Side-chain changes in a minibinder for a hydrogenase maturation protease

The target is a hydrogenase maturation protease from Actinomycetes: MTIVIGVGDRFRRDDGAGPAVVEALRGRTPDGVTLAVTDGEPARLIELWAGADLAIVVDAVRAEPSRPGRVHETGPDAVPRSGGSASSHTLGLGEAVALGRAMDRMPKELRVLAIEGAQFGWGCELTPPVAAAVETVAERIATLLARRRTPHGGRDMA

The starting design is a 65-residue minibinder: SLTYEEARQFTEAELNQMLEDFKAEHAAAAGDGARPTDIFFRAHVVVRALLRHERERRRRGEPPR

The two are predicted to dock like this:
Amino acid sequence: MTIVIGVGDRFRRDDGAGPAVVEALRGRTPDGVTLAVTDGEPARLIELWAGADLAIVVDAVRAEPSRPGRVHETGPDAVPRSGGSASSHTLGLGEAVALGRAMDRMPKELRVLAIEGAQFGWGCELTPPVAAAVETVAERIATLLARRRTPHGGRDMA
Amino acid sequence: SLTYEEARQFTEAELNQMLEDFKAEHAAAAGDGARPTDIFFRAHVVVRALLRHERERRRRGEPPR
């Protein structure tokens, strides 16, 4: 099972980037791919990704210096596990990884795509650089999932 | 139920034992229809306390537990 999880609040401007990627993926993924949106609460994230072969999490972050629309890709080991820096918006994801490991409820593979946002006030509209990044990330995910659908187009040695 | 502030009062060894207990509880509940999410909410409080202990050790220069 493969799941793509958009994390964020669609009513908080660029914090809606993760959910927007999930919306952009509708109709563009192979059969057997689950699309989900959540606010990022760790126990809910674990319910969504436990038992998956691949989980792709898309989140919005703030960074210094600010480069809105910049995309960071990491695995679970590079996600901050505690709030050492006040500038990180991914604190809940780090807690989810720590919790998932502690409870033996990690997916076989976890990939994190973080889109730097510029505006996090009330509103549904993404800033232009973040909106562009949403489409780029959706296309990257769709391509990745299409390749995994056919990784054994050759002979299986069963 | 255990709050984060209460959890911070336990040693790391005690917190790790609580996580082992939650893992056992989760395994037993899988056959009985209990809500795994509730167990994870409680375990999350303990994990937050463990992450805080780790952060405090790093700030003081102590080796990892």
């Amino acid at each position: 099972m493969t799941i793509v999880i958009g994390v964020g609040d669609r009513f908080r401007r660029d914090d809606g980037a993760g959910p927007a990627v999930v919306e952009a993926l509708r109709g563009r993924t192979p059969d057997g791919v689950t699309l989900a949106v959540t606010d990022g609460e760790p126990a809910r994230l674990i319910e969504l990704w436990a038992g998956a072969d691949l989980a792709i999490v898309v989140d919005a972050v703030r960074a210094e210096p600010s480069r809105p629309g910049r995309v960071h890709e990491t695995g679970p080991d590079a996600v901050p596990r505690s709030g050492g820096s006040a500038s990180s918006h991914t604190l809940g994801l780090g807690e989810a990884v720590a919790l998932g490991r502690a409870m033996d409820r990690m997916p076989k593979e976890l990939r994190v795509l973080a889109i730097e946002g510029a505006q996090f006030g009330w509103g549904c509209e993404l800033t232009p650089p973040v909106a562009a990044a949403v489409e780029t990330v959706a296309e990257r995910i769709a391509t990745l999932l299409a390749r995994r659908r056919t990784p054994h187009g050759g002979r299986d040695m069963a | 139920s255990l709050t984060y502030e209460e959890a911070r009062q336990f040693t790391e060894a005690e917190l790790n034992q609580m996580l082992e207990d939650f893992k056992a509880e989760h395994a037993a509940a899988a056959g009985d229809g209990a809500r795994p999410t509730d167990i994870f909410f409680r375990a999350h409080v303990v994990v937050r306390a463990l992450l805080r202990h780790e952060r405090e050790r790093r700030r003081r220069g102590e080796p990892p537990r």

All structures and binding effects described here are computed predictions, and none is an experimental measurement.

Problem: The starting design is our first reference, the design to beat. Its Leu19, in helix 2, rests against the target's Ala102. Going by the prediction, is Leu19Val a mutation I'd regret ordering?

Solution: Probably, since predicted binding gets worse. The variant has no reliable bound pose, so its contacts are unknown. Valine is a carbon smaller than leucine and may fall short of the target.

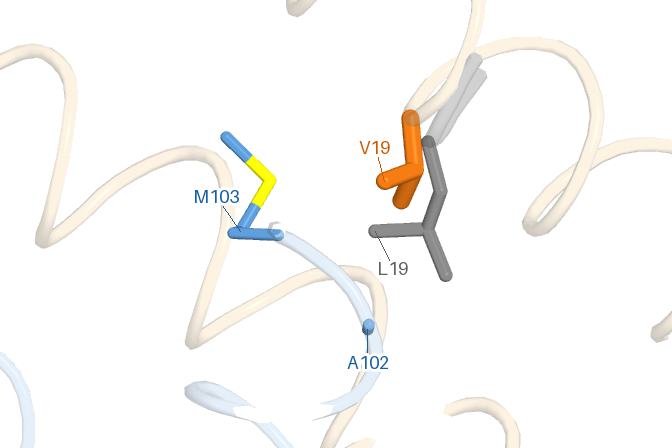
Leu19Val overlaid on the reference pose, with the old side chain gray, the new one orange and target Ala102 and Met103 blue. Here and below, any dashes link polar atoms that lie close in one sampled model; the discussion ignores those that don't recur across predictions.

Problem: The binder's Lys23, in helix 2, touches target Met103 and forms a salt bridge with Asp104. The binder's Phe41, in helix 3, grazes target Glu41 and Ala43. Does Lys23Tyr with Phe41Glu raise, lower or preserve predicted binding?

Solution: The pair is predicted to lower it, and no trustworthy pose emerges. Tyrosine cannot keep the salt bridge, and the new glutamate could repel target Glu41, but this round cannot separate the two effects.

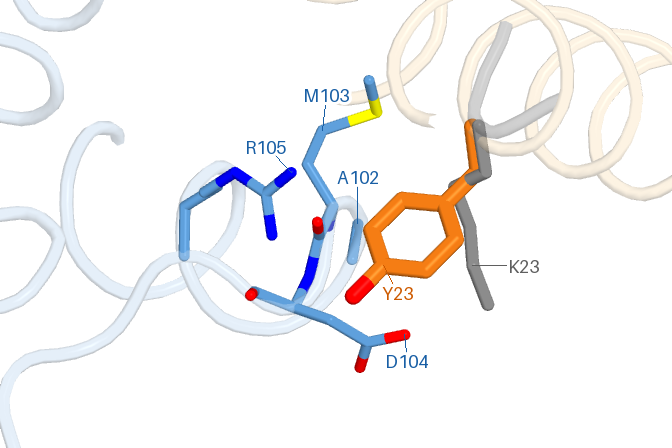
Lys23Tyr overlaid on the reference pose, near target Met103 and Asp104.

Problem: Binder Leu19 contacts target Ala102, while Thr37, in binder helix 3, lies against target Glu47 and hydrogen bonds to it. How would you characterise the effect of Leu19Ile with Thr37Arg?

Solution: Unfavourable: modelled binding suffers, and the binder's placement becomes uncertain. Arginine might seem a natural partner for glutamate, but it may be too long for a spot where threonine already reaches. This round alone cannot pin the loss on either mutation.

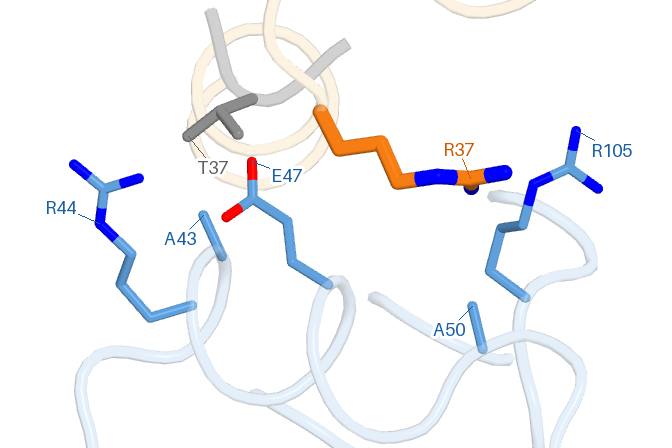
Thr37Arg overlaid on the reference pose, near target Arg44, Glu47 and Arg105.

Problem: Phe22, in binder helix 2, leans on the target's Met103. Is the Phe22Val variant predicted to bind more strongly than the reference?

Solution: No, it comes out roughly equivalent in the model, and the reference stays. Valine makes no lasting target contact, and binder Thr37 loses its hydrogen bond. Meanwhile, binder Lys23 shifts its packing from target Met103 to Ala102, and binder Phe40 and Arg55 pick up target Leu99 and Ser82, respectively. These gains may offset the losses.

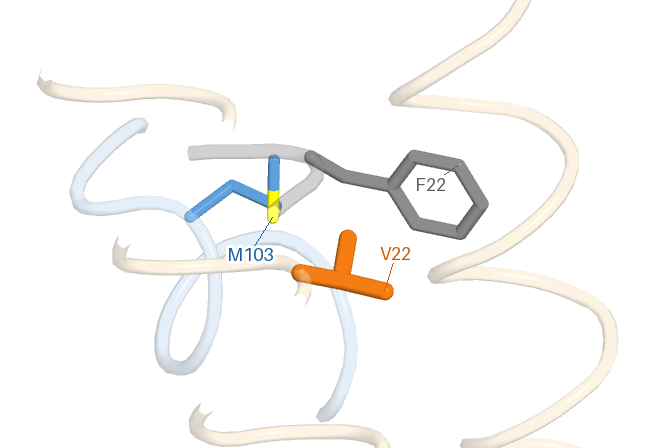
Phe22Val beside target Met103.

Problem: Phe40, in binder helix 3, sits among the target's Ala43, Ile46, Met103 and Arg105. Before I put Phe40Leu on the order sheet, is it expected to hurt binding?

Solution: No, it is predicted to help a great deal, and this variant becomes the reference. Leucine keeps target Ala43, Ile46 and Met103 and lets go of Arg105. A smaller, more flexible hydrophobic side chain probably fits this nonpolar patch more comfortably than a rigid ring.

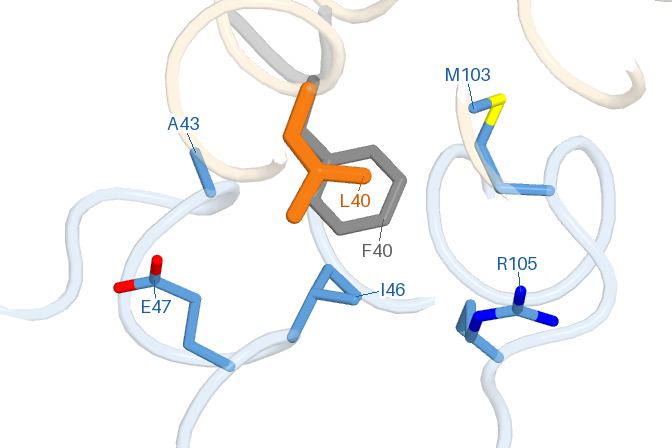
Phe40Leu with target Ala43, Ile46, Met103 and Arg105.

Problem: In the new reference, Leu51 of helix 3 presses against target Glu95 and Ala98. Would I regret ordering Leu51Val?

Solution: Probably, as computed binding gets much worse. Valine touches target Arg81 but neither of leucine's partners. It likely lacks the reach to cover the target helix, and it is also less at home in a helix itself.

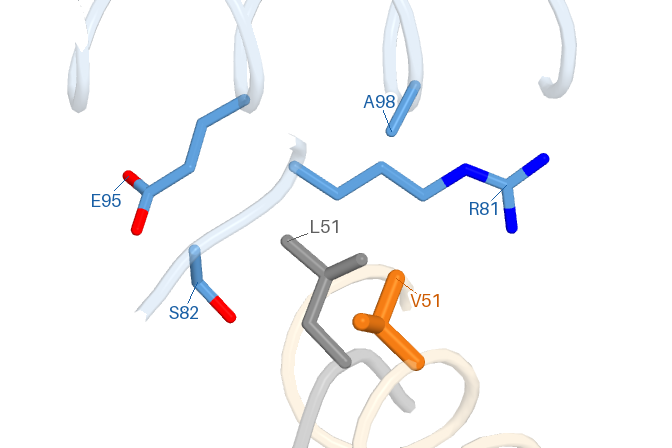
Leu51Val with target Arg81, Glu95 and Ala98.

Problem: The binder's Leu40 nestles against target Ala43, Ile46 and Met103. Does Leu40Lys raise, lower or preserve binding?

Solution: It lowers modelled binding sharply, leaving no dependable pose. The likely cost is that lysine's charge would have to shed water to enter a nonpolar patch.

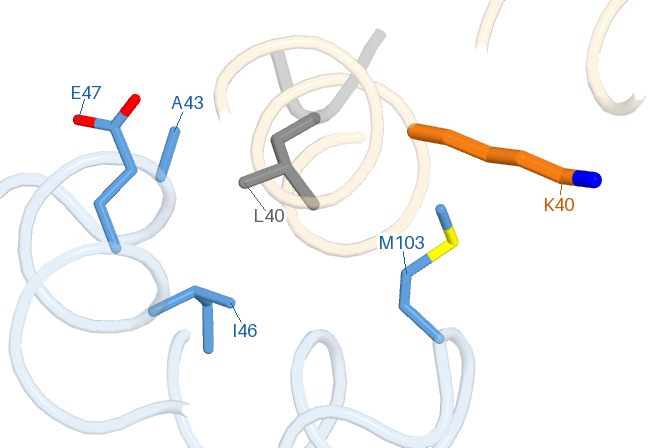
Leu40Lys overlaid on the reference pose, near target Ala43, Ile46 and Met103.

Problem: His44, in binder helix 3, touches target Pro42 and Leu99 and hydrogen bonds to Glu95. How would you describe the effect of His44Tyr?

Solution: Very unfavourable: predicted binding suffers badly, and the complex cannot be modelled with confidence. Histidine offers a compact ring with a hydrogen-bonding nitrogen built in. Tyrosine holds its polar group farther out, so it may overshoot the glutamate and crowd its neighbours.

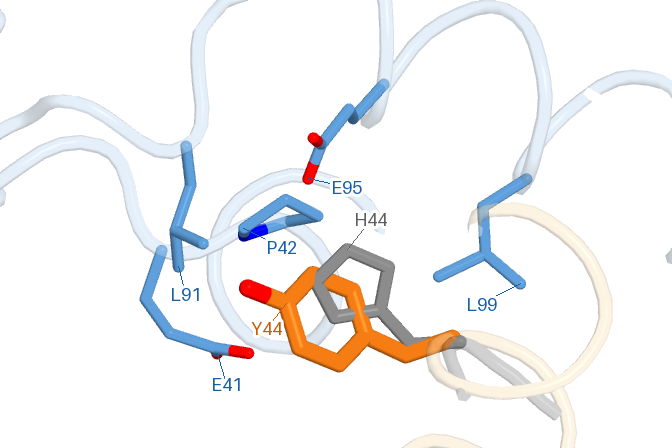
His44Tyr overlaid on the reference pose, near target Pro42, Glu95 and Leu99.

Problem: The binder's own Ala43, in helix 3, meets the target's Met103. Is the Ala43Tyr variant a stronger predicted binder than the reference?

Solution: No, it is predicted to be far weaker. There is no reliable pose to inspect, but a large ring in place of a methyl group could well hold the two surfaces apart.

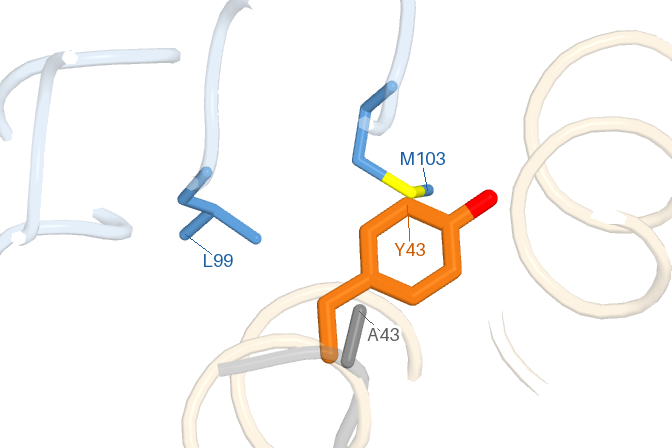
Ala43Tyr overlaid on the reference pose, near target Leu99 and Met103.

Problem: Binder Ala43, still against target Met103, changes to valine in this round. Before Ala43Val goes on the order sheet, is it expected to hurt binding?

Solution: Yes, modelled binding falls steeply, again without a convincing pose. Valine adds only two carbons, which suggests there is very little spare room. Its branching next to the backbone may also disfavour the helix.

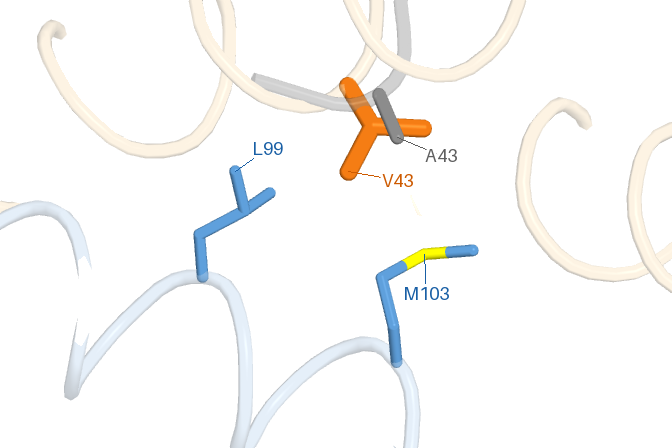
Ala43Val with target Leu99 and Met103.

Problem: Binder Phe22 contacts target Met103, and binder Phe41 now lies against target Glu41 and Ala43. Is Phe22Leu with Phe41Arg an order I'd regret?

Solution: No, predicted binding improves, and both mutations enter the reference. Leu22 only brushes target Met103, while the new Arg41 forms a salt bridge with target Glu41, despite the positive charge of target Arg44 nearby. The bridge is a plausible source of the gain, though neither mutation is tested alone.

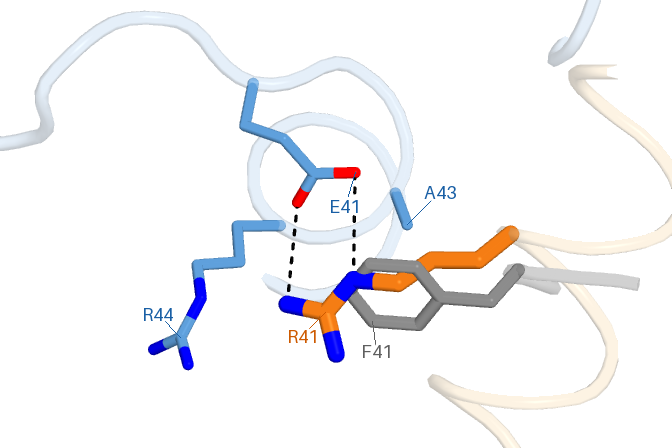
Phe41Arg with target Glu41, Ala43 and Arg44.

Problem: His26, in binder helix 2, rests on target Met103 and Arg105. Does His26Trp raise, lower or preserve binding?

Solution: It roughly preserves computed binding, so the reference keeps histidine. Tryptophan has the same partners, while binder Leu40 loses touch with target Met103. The larger ring may simply trade one piece of packing for another.

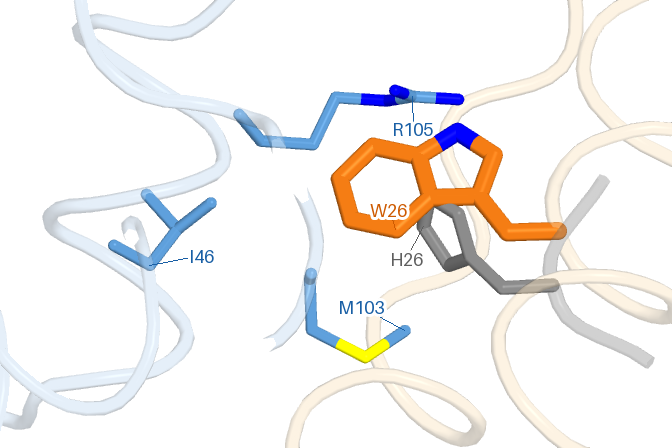
His26Trp with target Ile46, Met103 and Arg105.

Problem: Thr11 lies in a binder loop and has no consistent contact with the target. How would you characterise the effect of Thr11Ser?

Solution: Neutral: predicted binding is essentially unaltered, and the mutation is not kept. Serine does not engage the target either, so this conservative swap presumably leaves the interface alone.

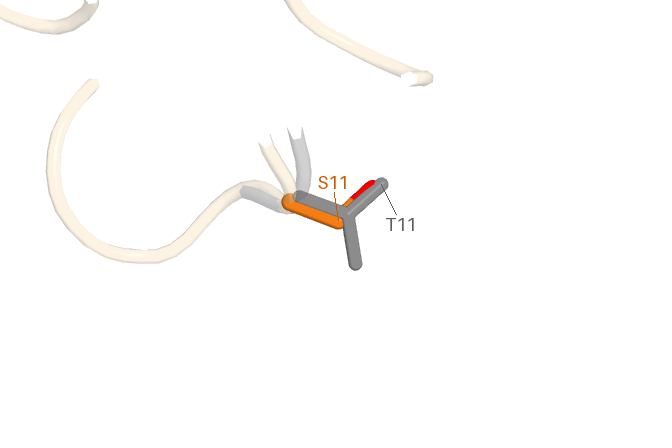
Thr11Ser, with no target residue close enough to draw.

Problem: In the reference that now carries Leu22 and Arg41, binder Leu40 still sits against target Ala43, Ile46 and Met103. In this setting, is the Leu40Lys variant expected to bind more strongly than the reference?

Solution: No, it is again predicted to be far weaker, with no credible pose. The same result in two backgrounds supports the idea that this nonpolar patch tolerates a charge poorly.

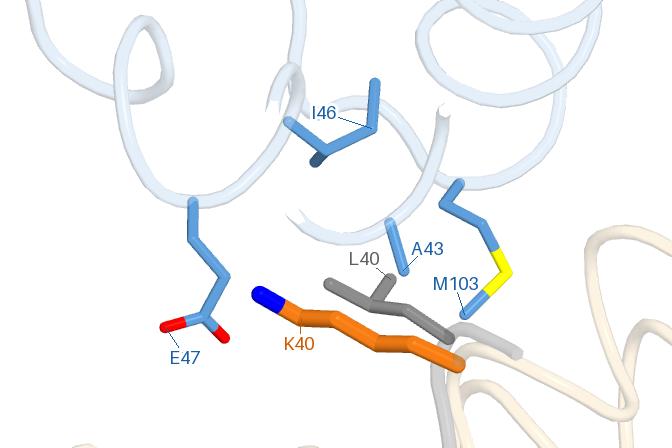
Leu40Lys overlaid on the current reference pose, near target Ala43, Ile46, Glu47 and Met103.

Problem: Binder Leu19 touches target Ala102, and binder Arg41 pairs with target Glu41 near target Arg44. Before I put Leu19Glu with Arg41Lys on the order sheet, is the pair expected to hurt binding?

Solution: Yes, predicted binding suffers. Glu19 still reaches target Ala102, but Lys41 only skims target Glu41 and Ala43. Binder Arg48 gains a salt bridge to target Glu95, apparently too little to compensate. The cost could come from the lost bridge at position 41, from putting a charge against a nonpolar alanine, or from both.

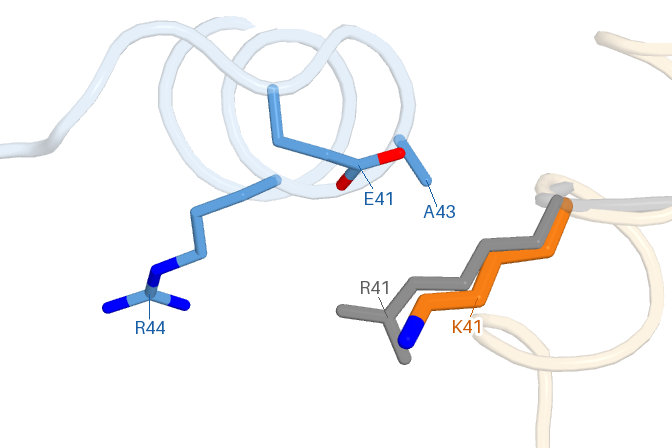
Arg41Lys with target Glu41, Ala43 and Arg44.

Problem: Binder Leu19, still resting on target Ala102, is the only residue changed in this round. Would I regret ordering Leu19Ile?

Solution: No, modelled binding improves, and isoleucine joins the reference. It touches the same target Ala102, so the contacts do not explain the gain, though its shape may fit more snugly. The result also casts suspicion on Thr37Arg for the loss in the third round, with the caveat that the reference has changed since then.

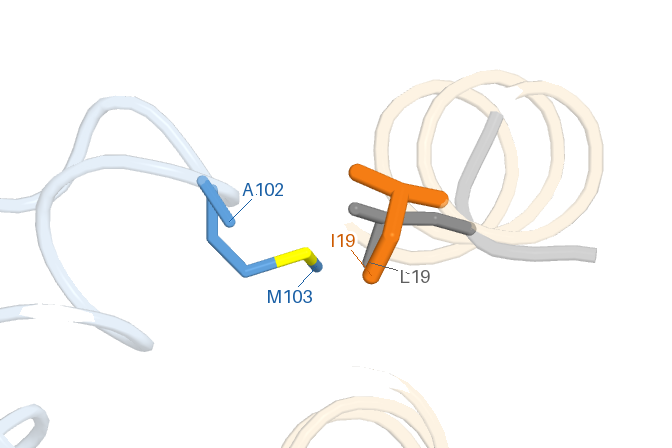
Leu19Ile with target Ala102 and Met103.

Problem: Pro36, in binder helix 3, has no persistent contact with the target. Does Pro36Gln raise, lower or preserve binding?

Solution: It raises predicted binding, and the variant becomes the reference. Glutamine only grazes target Glu47, but binder Leu40 now lies against that residue too. Replacing a rigid proline may let this stretch of helix settle closer to the target, so the benefit could be largely indirect.

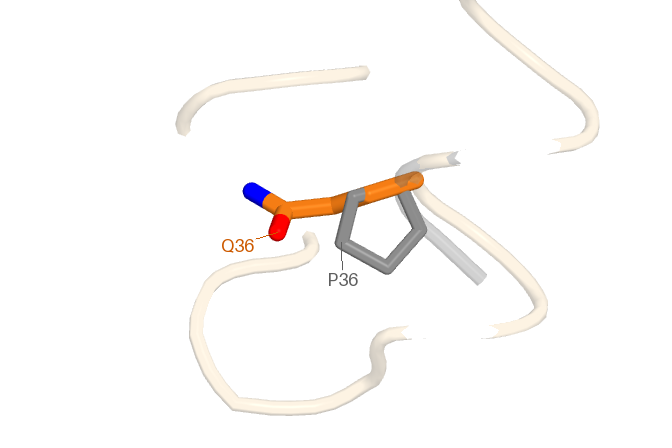
Pro36Gln, with no target residue near enough to be shown.

Problem: In binder helix 3, Val47 covers target Ala98 and Leu99, while binder Leu51 now meets target Arg81, Ser82 and Ala98. How would you characterise the effect of Val47Phe with Leu51Met?

Solution: Very unfavourable: computed binding drops heavily, and neither mutation is kept. Phenylalanine retains valine's partners and adds target Ala102, but methionine holds only target Arg81, and binder Leu22 comes away from target Met103. The ring may prop the interface open, or methionine may fit poorly where leucine sits. The two cannot be told apart here.

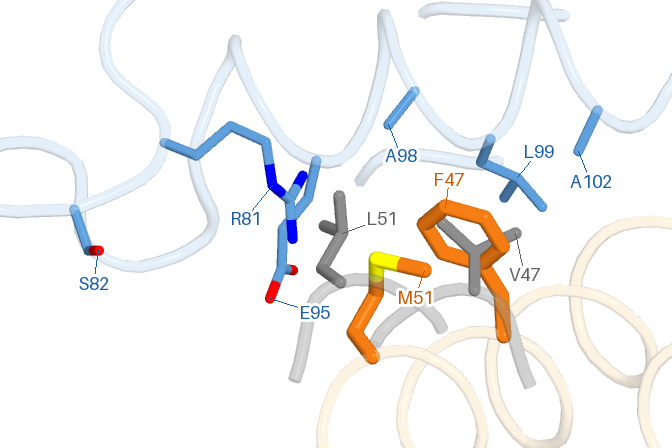
Val47Phe and Leu51Met with target Arg81, Ser82, Ala98, Leu99 and Ala102.

The best design overall is the reference after Pro36Gln. It carries Leu19Ile, Phe22Leu, Pro36Gln, Phe40Leu and Phe41Arg, has a confidently modelled interface, and is predicted to bind far better than the starting design.

Its sequence is: SLTYEEARQFTEAELNQMIEDLKAEHAAAAGDGARQTDILRRAHVVVRALLRHERERRRRGEPPR

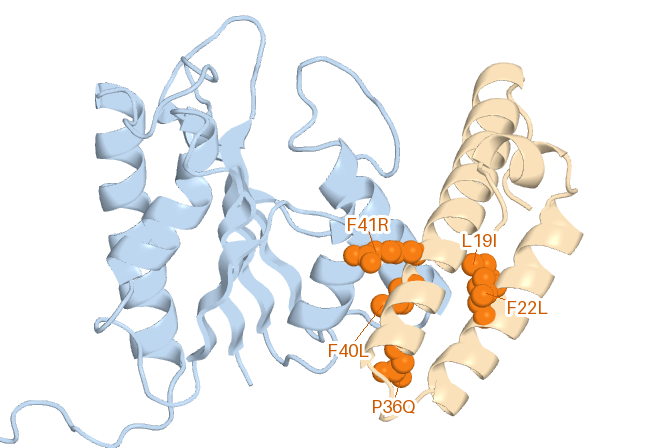
The whole final complex, with the target pale blue, the binder pale orange and the side chains that differ from the start as orange spheres.

What does this target want from a binder? The predictions favour closely fitted, mostly nonpolar side chains across two helical stretches of the target, one bearing Pro42, Ala43 and Ile46 and the other Ala98, Leu99, Ala102 and Met103. Binder helix 3 carries most of the interface. Among the residues tried, it does best with leucine at 40, a tiny alanine at 43, a histidine at 44 that hydrogen bonds to target Glu95, a compact valine at 47 and a leucine at 51 that reaches target Ala98. Helix 2 adds support, with isoleucine preferred at 19, while positions 22 and 26 appear more forgiving.

Around that core, the best model has binder Thr37 hydrogen bonding to target Glu47 and binder Arg55 to target Ser82, with salt bridges from binder Arg41 to target Glu41 and from binder Glu54 to target Arg81. Glutamine is favoured over proline at binder position 36. The predictions argue against giving the binder a lysine at 40, extra bulk at 43 or 44, or a short valine at 19 or 51. Arginine at 37, glutamate at 19 or 41 and phenylalanine at 47 also call for caution, though each appears only alongside another mutation.